# Changes to a minibinder against an Alcanivoracaceae signalling protein

The target was a hybrid signal transduction histidine kinase and diguanylate cyclase/phosphodiesterase from Alcanivoracaceae, possibly just one domain of it.

Target sequence: MSRQEAVDLAVIQELKEVMGADFPRLVVSFVKDGEQRLRAIQGGLVAADVEVVRQQAHSFKGSSGNLGAVRVSALCLEMESAARDGDLAVAASLFDPLREAFESARMRLESL

Starting binder: MEDINSFEQIILDVIEEYKKKGDTEEEIIEKRRADTDIPGAKLFAVYYRRDPDGARALIEYALQ

A model of the two together, with the target as the first chain:
Amino acid sequence: MSRQEAVDLAVIQELKEVMGADFPRLVVSFVKDGEQRLRAIQGGLVAADVEVVRQQAHSFKGSSGNLGAVRVSALCLEMESAARDGDLAVAASLFDPLREAFESARMRLESL
Amino acid sequence: MEDINSFEQIILDVIEEYKKKGDTEEEIIEKRRADTDIPGAKLFAVYYRRDPDGARALIEYALQ
Repeated sequence: MSRQEAVDLAVIQELKEVMGADFPRLVVSFVKDGEQRLRAIQGGLVAADVEVVRQQAHSFKGSSGNLGAVRVSALCLEMESAARDGDLAVAASLFDPLREAFESARMRLESL
Repeated sequence: MEDINSFEQIILDVIEEYKKKGDTEEEIIEKRRADTDIPGAKLFAVYYRRDPDGARALIEYALQ
């Protein structure tokens, strides 16, 4: 169900208008960045390093929001908040939903 | 400054080009409206409109 609302098309339309032929490069950069951040978040969760989780979630929230990946951004906000509060269990519970949301956004962005 | 994501790196590259020309923070902000061939400049304008505080933070980071 959440995978059906992967991106904000109004944001994407503006990005495509301003980037033109460079829009696919923007998508490639976002996907590469997101894959790296998911790995870093997972590593931080395994190491019980809440500051790594907070920092990575914060940055991923920003980049995903800028790309219109609104579900990813919302989950990152929740994860950042949980990590800031020291709630590692809550942050960890968000990882699988976050990875799923990112995959859905990636598939949508790569089809545009 | 938190770590720099790939979206922000594109913006930072634009800011660095203006910095090489000796632009101040105010001049960089004003140039966001310019029609230019600098790669990513149009994205800088979108970013500044959406997150002016974040854009200013990137400019300040670049000018240190």

All structures and binding outcomes here were computed, and none was measured.

## Val46Trp

The first candidate changed Val46, in the binder's third helix, which lay against the target's Glu14 and Val18. Predicted binding was stronger, and this became the working design.

Trp46 contacted target Val11, Leu15 and Val18 and hydrogen-bonded to Glu14. Covering more of this hydrophobic patch probably outweighed the loss of binder Arg49's salt bridge to Glu14.

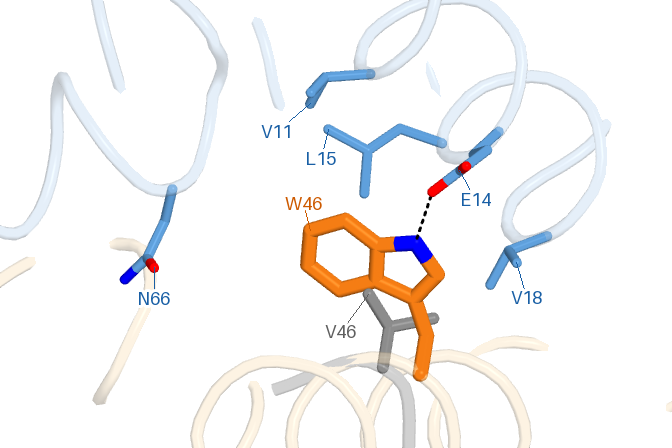
Val46Trp near target Val11, Glu14, Leu15 and Val18, with the old side chain gray, the new one orange and target residues blue. These views use one predicted model apiece and draw its polar contacts as dashes; a bond that most other predictions lack is treated as absent in the text.

## Asn5Asp + Phe7Tyr

The binder's loop residue Asn5 touched target Ser63 and hydrogen-bonded to the Ser59 backbone, while Phe7, in the first helix, met target Leu26 and Asn66. Predicted affinity fell sharply.

No reliable binding pose emerged. Burying a new charge or a hydroxyl could have been costly, but the two effects could not be separated.

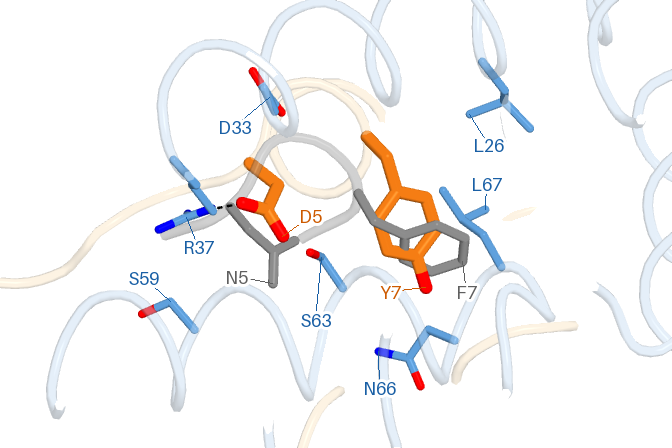
Asn5Asp + Phe7Tyr near target Leu26, Ser59, Ser63 and Asn66.

## Ile38Asn + Trp46Val

Binder Ile38, in a loop, had no consistent target contact, whereas Trp46 covered target Val11, Leu15 and Val18. The modelled interaction got weaker.

Val46 reached only Val18, and Asn38 found no steady partner. Binder Arg49 and Arg50 regained salt bridges to target Glu14, apparently without making up for the missing ring, although Asn38 may also have mattered.

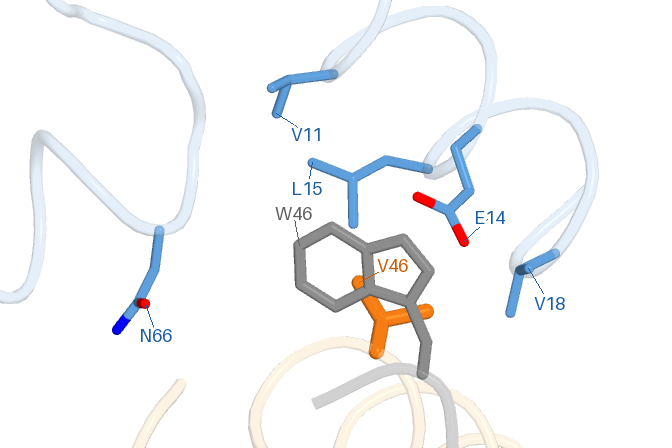
Trp46Val near target Val11, Glu14, Leu15 and Val18.

## Asp3Val + Trp46Met

Asp3, in the binder's opening loop, formed a salt bridge with target Arg37 and a hydrogen bond with Ser59. Trp46 sat on the Val11/Leu15/Val18 patch. Changing both was predicted to be very harmful.

The binder's placement became uncertain. Valine could make neither polar bond and methionine lacked the broad ring, so either might have been responsible.

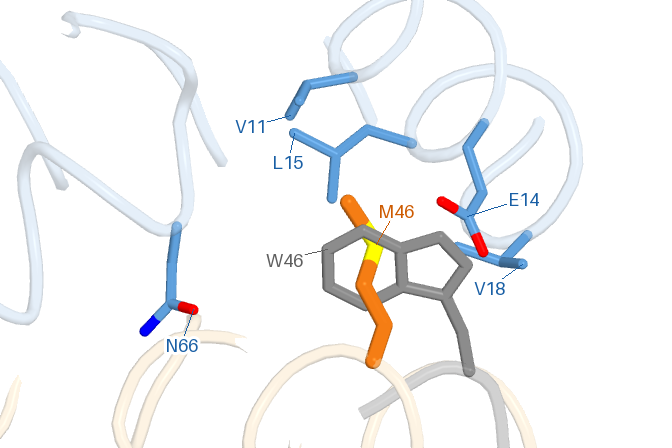
Trp46Met beside target Val11, Glu14, Leu15 and Val18.

## Leu43Glu

Leu43, in the binder's third helix, rested on target Val18 and Met19. With glutamate there, predicted binding was much weaker.

The model could not settle on a complex. A carboxylate against those greasy side chains would probably have shed water without gaining a partner.

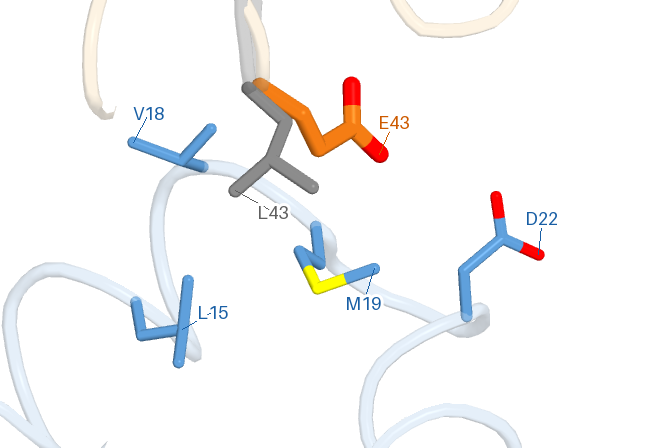
Leu43Glu near target Leu15, Val18, Met19 and Asp22.

## Leu43Trp

This candidate put tryptophan in place of the same leucine, against target Val18 and Met19. The change was predicted to impair binding.

Again there was no dependable pose. Hydrophobicity alone seemed insufficient, and the ring may have been too bulky for a space that suited leucine.

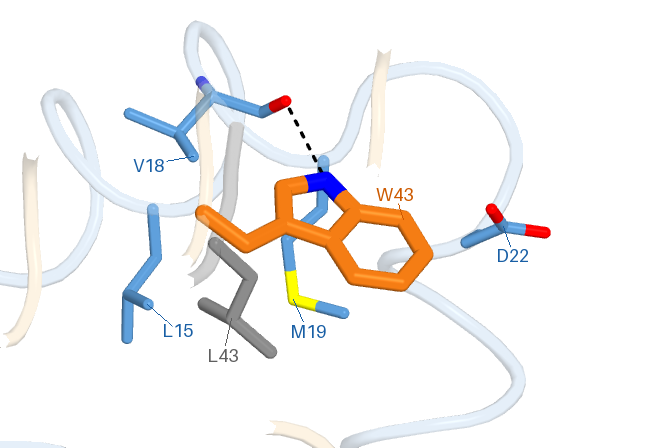
Leu43Trp near target Leu15, Val18, Met19 and Asp22.

## Ile4Arg + Arg50Tyr

Binder Ile4, in the opening loop, grazed target Arg37, and Arg50, in the third helix, brushed Val11 and Gly65. Predicted affinity dropped steeply.

No convincing arrangement was found. Arg4 might have repelled target Arg37, but such light original contacts did not explain so large a loss.

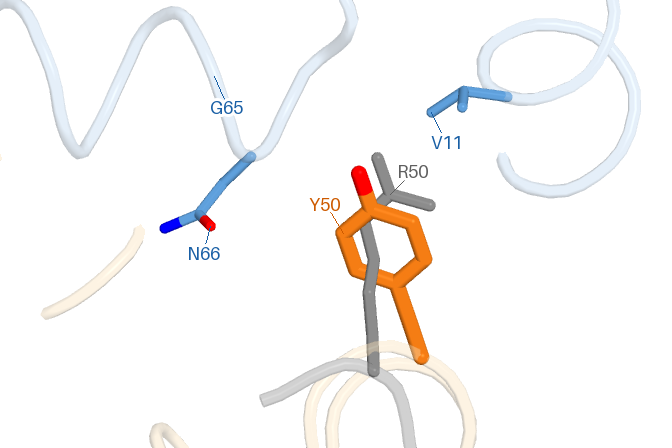
Arg50Tyr near target Val11, Gly65 and Asn66.

## Tyr47Phe

Tyr47, in the binder's third helix, made only light contact with target Asn66. Removing its hydroxyl was predicted to be harmless but no real gain, so the working design kept tyrosine.

Phe47 touched Asn66 just as lightly, suggesting that the hydroxyl contributed little.

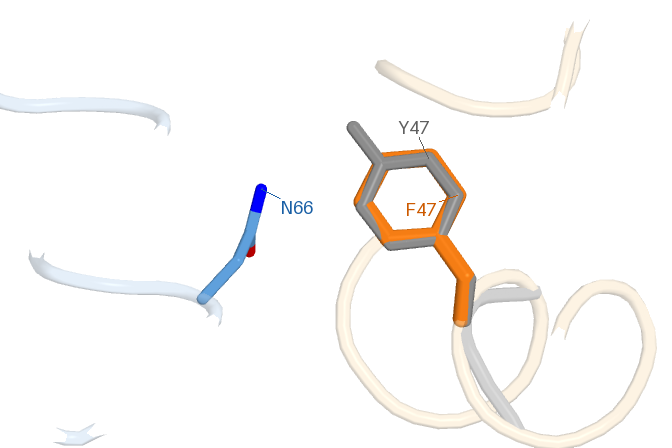
Tyr47Phe beside target Asn66.

## Tyr47Arg

Here the binder's ring beside target Asn66 gave way to a flexible, charged chain. The modelled interaction became weaker.

Arg47 held no steady target contact, and binder Ser6 lost touch with target Asp33. The flat ring may have supported the interface in a way arginine could not.

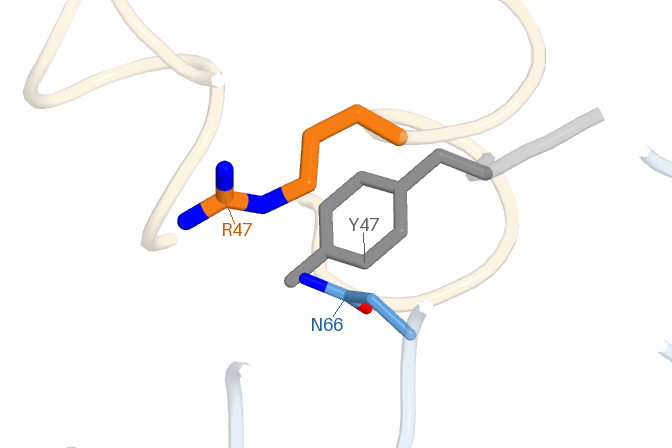
Tyr47Arg beside target Asn66.

## Tyr47Ala

Alanine cut the same binder side chain, which had skimmed target Asn66, down to a methyl group. Predicted affinity fell.

Ala47 made no consistent contact with the target. The ring evidently mattered more than its slight contact implied, perhaps by filling space or steadying neighbouring residues.

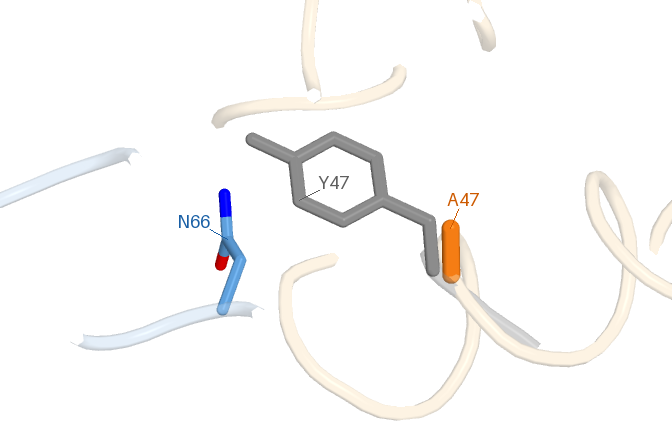
Tyr47Ala beside target Asn66.

## Asp3Gln + Trp46Met

This pair replaced binder Asp3, the partner of target Arg37 and Ser59, and Trp46, which spanned Val11, Leu15 and Val18. Predicted binding was far weaker.

The pose was unresolved. Glutamine, although able to hydrogen-bond, did no evident good in valine's place. Both Asp3 candidates also carried Met46, so the value of the negative charge remained unproven.

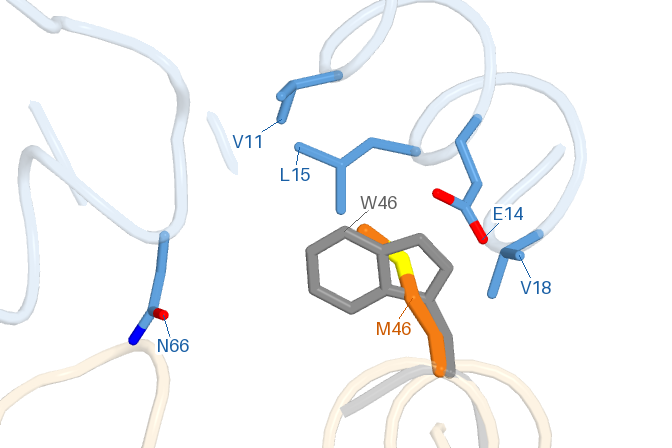
Trp46Met beside target Val11, Glu14, Leu15 and Val18.

## Tyr47Gln

Glutamine put a neutral amide where binder Tyr47 had grazed target Asn66. This was predicted to be harmful.

Gln47 still brushed Asn66, so that contact alone was not enough. Of the replacements at this position, only phenylalanine matched tyrosine, pointing to a preference for an aromatic ring.

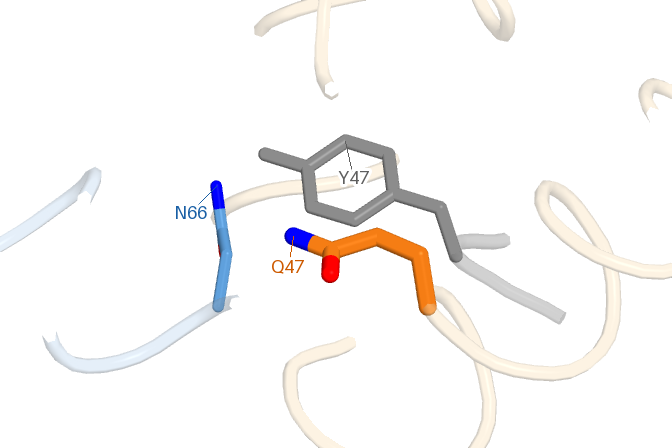
Tyr47Gln beside target Asn66.

## Phe7Met

Phe7, in the binder's first helix, lay against target Leu26 and Asn66. With methionine, predicted affinity was about the same, and the change was not carried forward.

Met7 kept both contacts and added target Leu15, while binder Ser6 lost its contacts with target Ser29 and Asp33. A flexible hydrophobic chain seemed able to stand in for the ring.

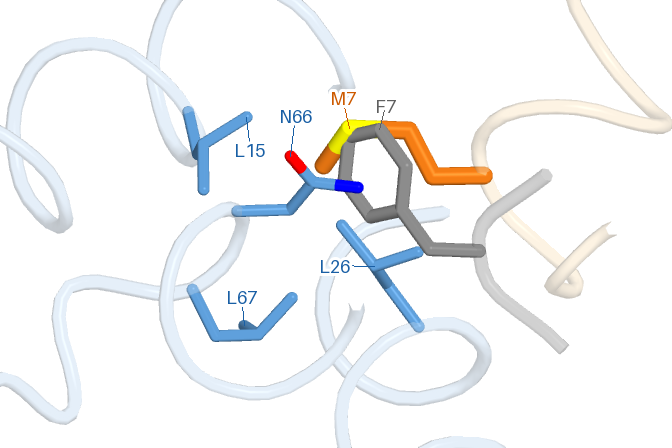
Phe7Met near target Leu15, Leu26, Asn66 and Leu67.

## Lys42Ile

Lys42, in the binder's third helix, leaned on target Val18. Isoleucine was predicted to impair binding severely.

No trustworthy pose remained. Although Val18 was hydrophobic, this position may have needed a long chain with a positive tip, which the short, branched isoleucine lacked.

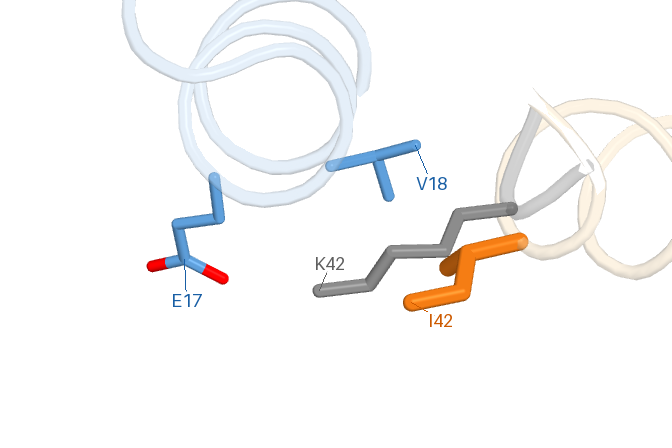
Lys42Ile near target Glu17 and Val18.

## Pro39Lys + Arg50Leu

Both changes fell in the binder's third helix, where Pro39 lightly touched target Val18, Met19 and Asp22, and Arg50 grazed Val11 and Gly65. The modelled interaction got much weaker.

The binder could not be placed with confidence. Proline may have shaped the start of the helix. Both candidates lacking Arg50 fared badly, but neither changed it alone.

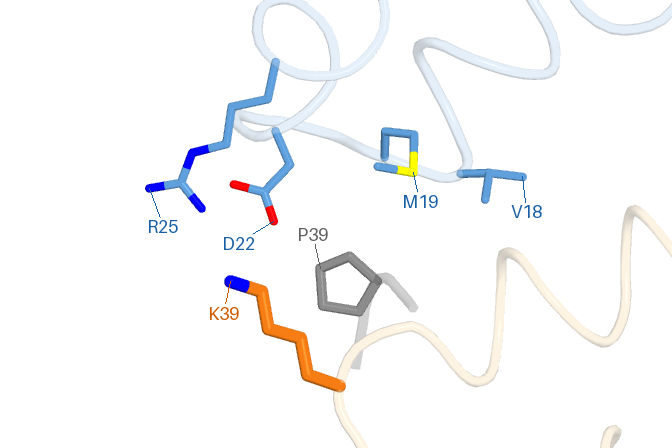
Pro39Lys near target Val18, Met19, Asp22 and Arg25, with the variant laid onto the earlier design's pose.

## Lys42Arg

This candidate swapped binder Lys42, lying on target Val18, for another long, positive residue. Predicted affinity rose, and Arg42 joined Trp46 in the working design.

Arg42 kept the Val18 contact and added hydrogen bonds to the backbone of target Glu17 and Val18. Its guanidinium group probably suited the carbonyls exposed near the end of that target helix.

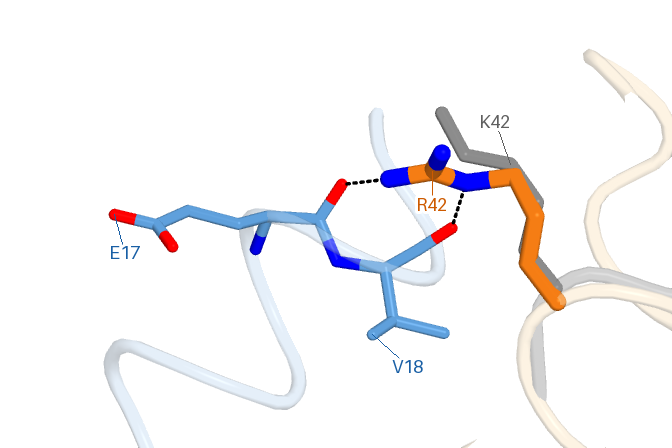
Lys42Arg near target Glu17 and Val18.

## Arg32Met + Gly40Asp

Neither Arg32, in the binder's second helix, nor Gly40, in its third, had a steady target contact. Together the changes were predicted to improve binding, and both were kept.

Asp40 formed a salt bridge with target Arg25, though it also sat close to the like-charged Asp22. Met32 made no steady contact. Binder Glu2 lost a salt bridge to target Arg54, Pro39 lost contact with target Met19, and Arg42 lost its bond to Glu17. The new bridge was a plausible source of the gain, but neither change was tested alone.

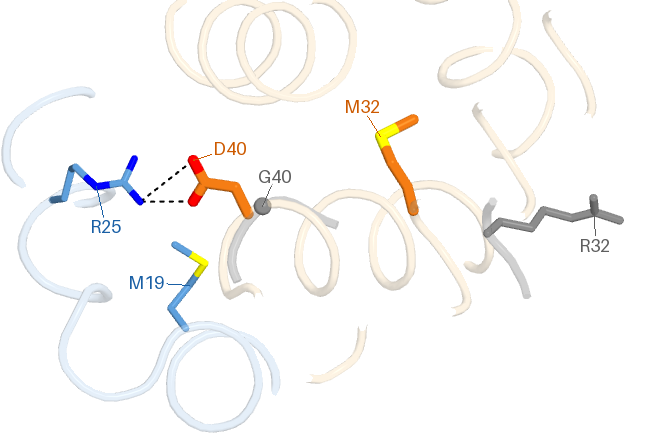
Gly40Asp + Arg32Met, with target Met19 and Arg25.

## The final design

The best design carried Arg32Met + Gly40Asp + Lys42Arg + Val46Trp. Its predicted binding was far stronger than the starting binder's, and its interface was modelled with confidence.

Final binder: MEDINSFEQIILDVIEEYKKKGDTEEEIIEKMRADTDIPDARLFAWYYRRDPDGARALIEYALQ

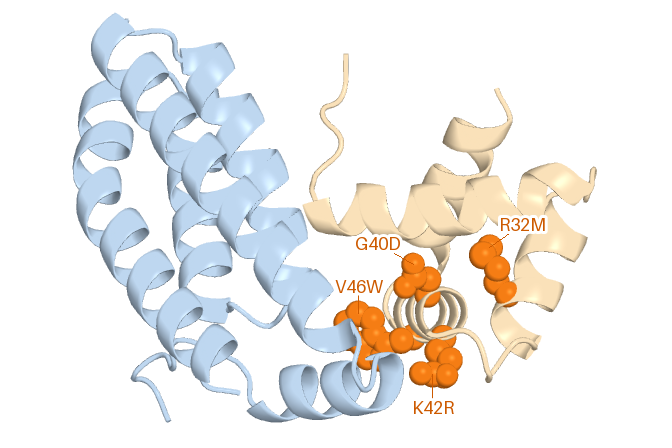
The final complex, with the target pale blue, the binder pale orange and side chains that differ from the start as orange spheres.

## What this target wants from a binder

The predictions favored hydrophobic cover from the binder's third helix: tryptophan at 46 over target Val11, Leu15 and Val18, with a hydrogen bond to Glu14, and leucine at 43 against Val18, Met19 and Leu26. Near target Asn66, they favored an aromatic ring at binder position 47 and accepted phenylalanine or methionine at 7.

Around that core, they favored arginine at 42, bonding to the target backbone, and Asp40 facing target Arg25, tested only alongside Met32. Binder Asp3, Asn5 and Arg50 bonded to target Arg37, Ser59 and Gly65 respectively and looked worth keeping, although the evidence came only from paired changes.

The predictions argued against glutamate or tryptophan at 43, isoleucine at 42, and arginine, alanine or glutamine at 47.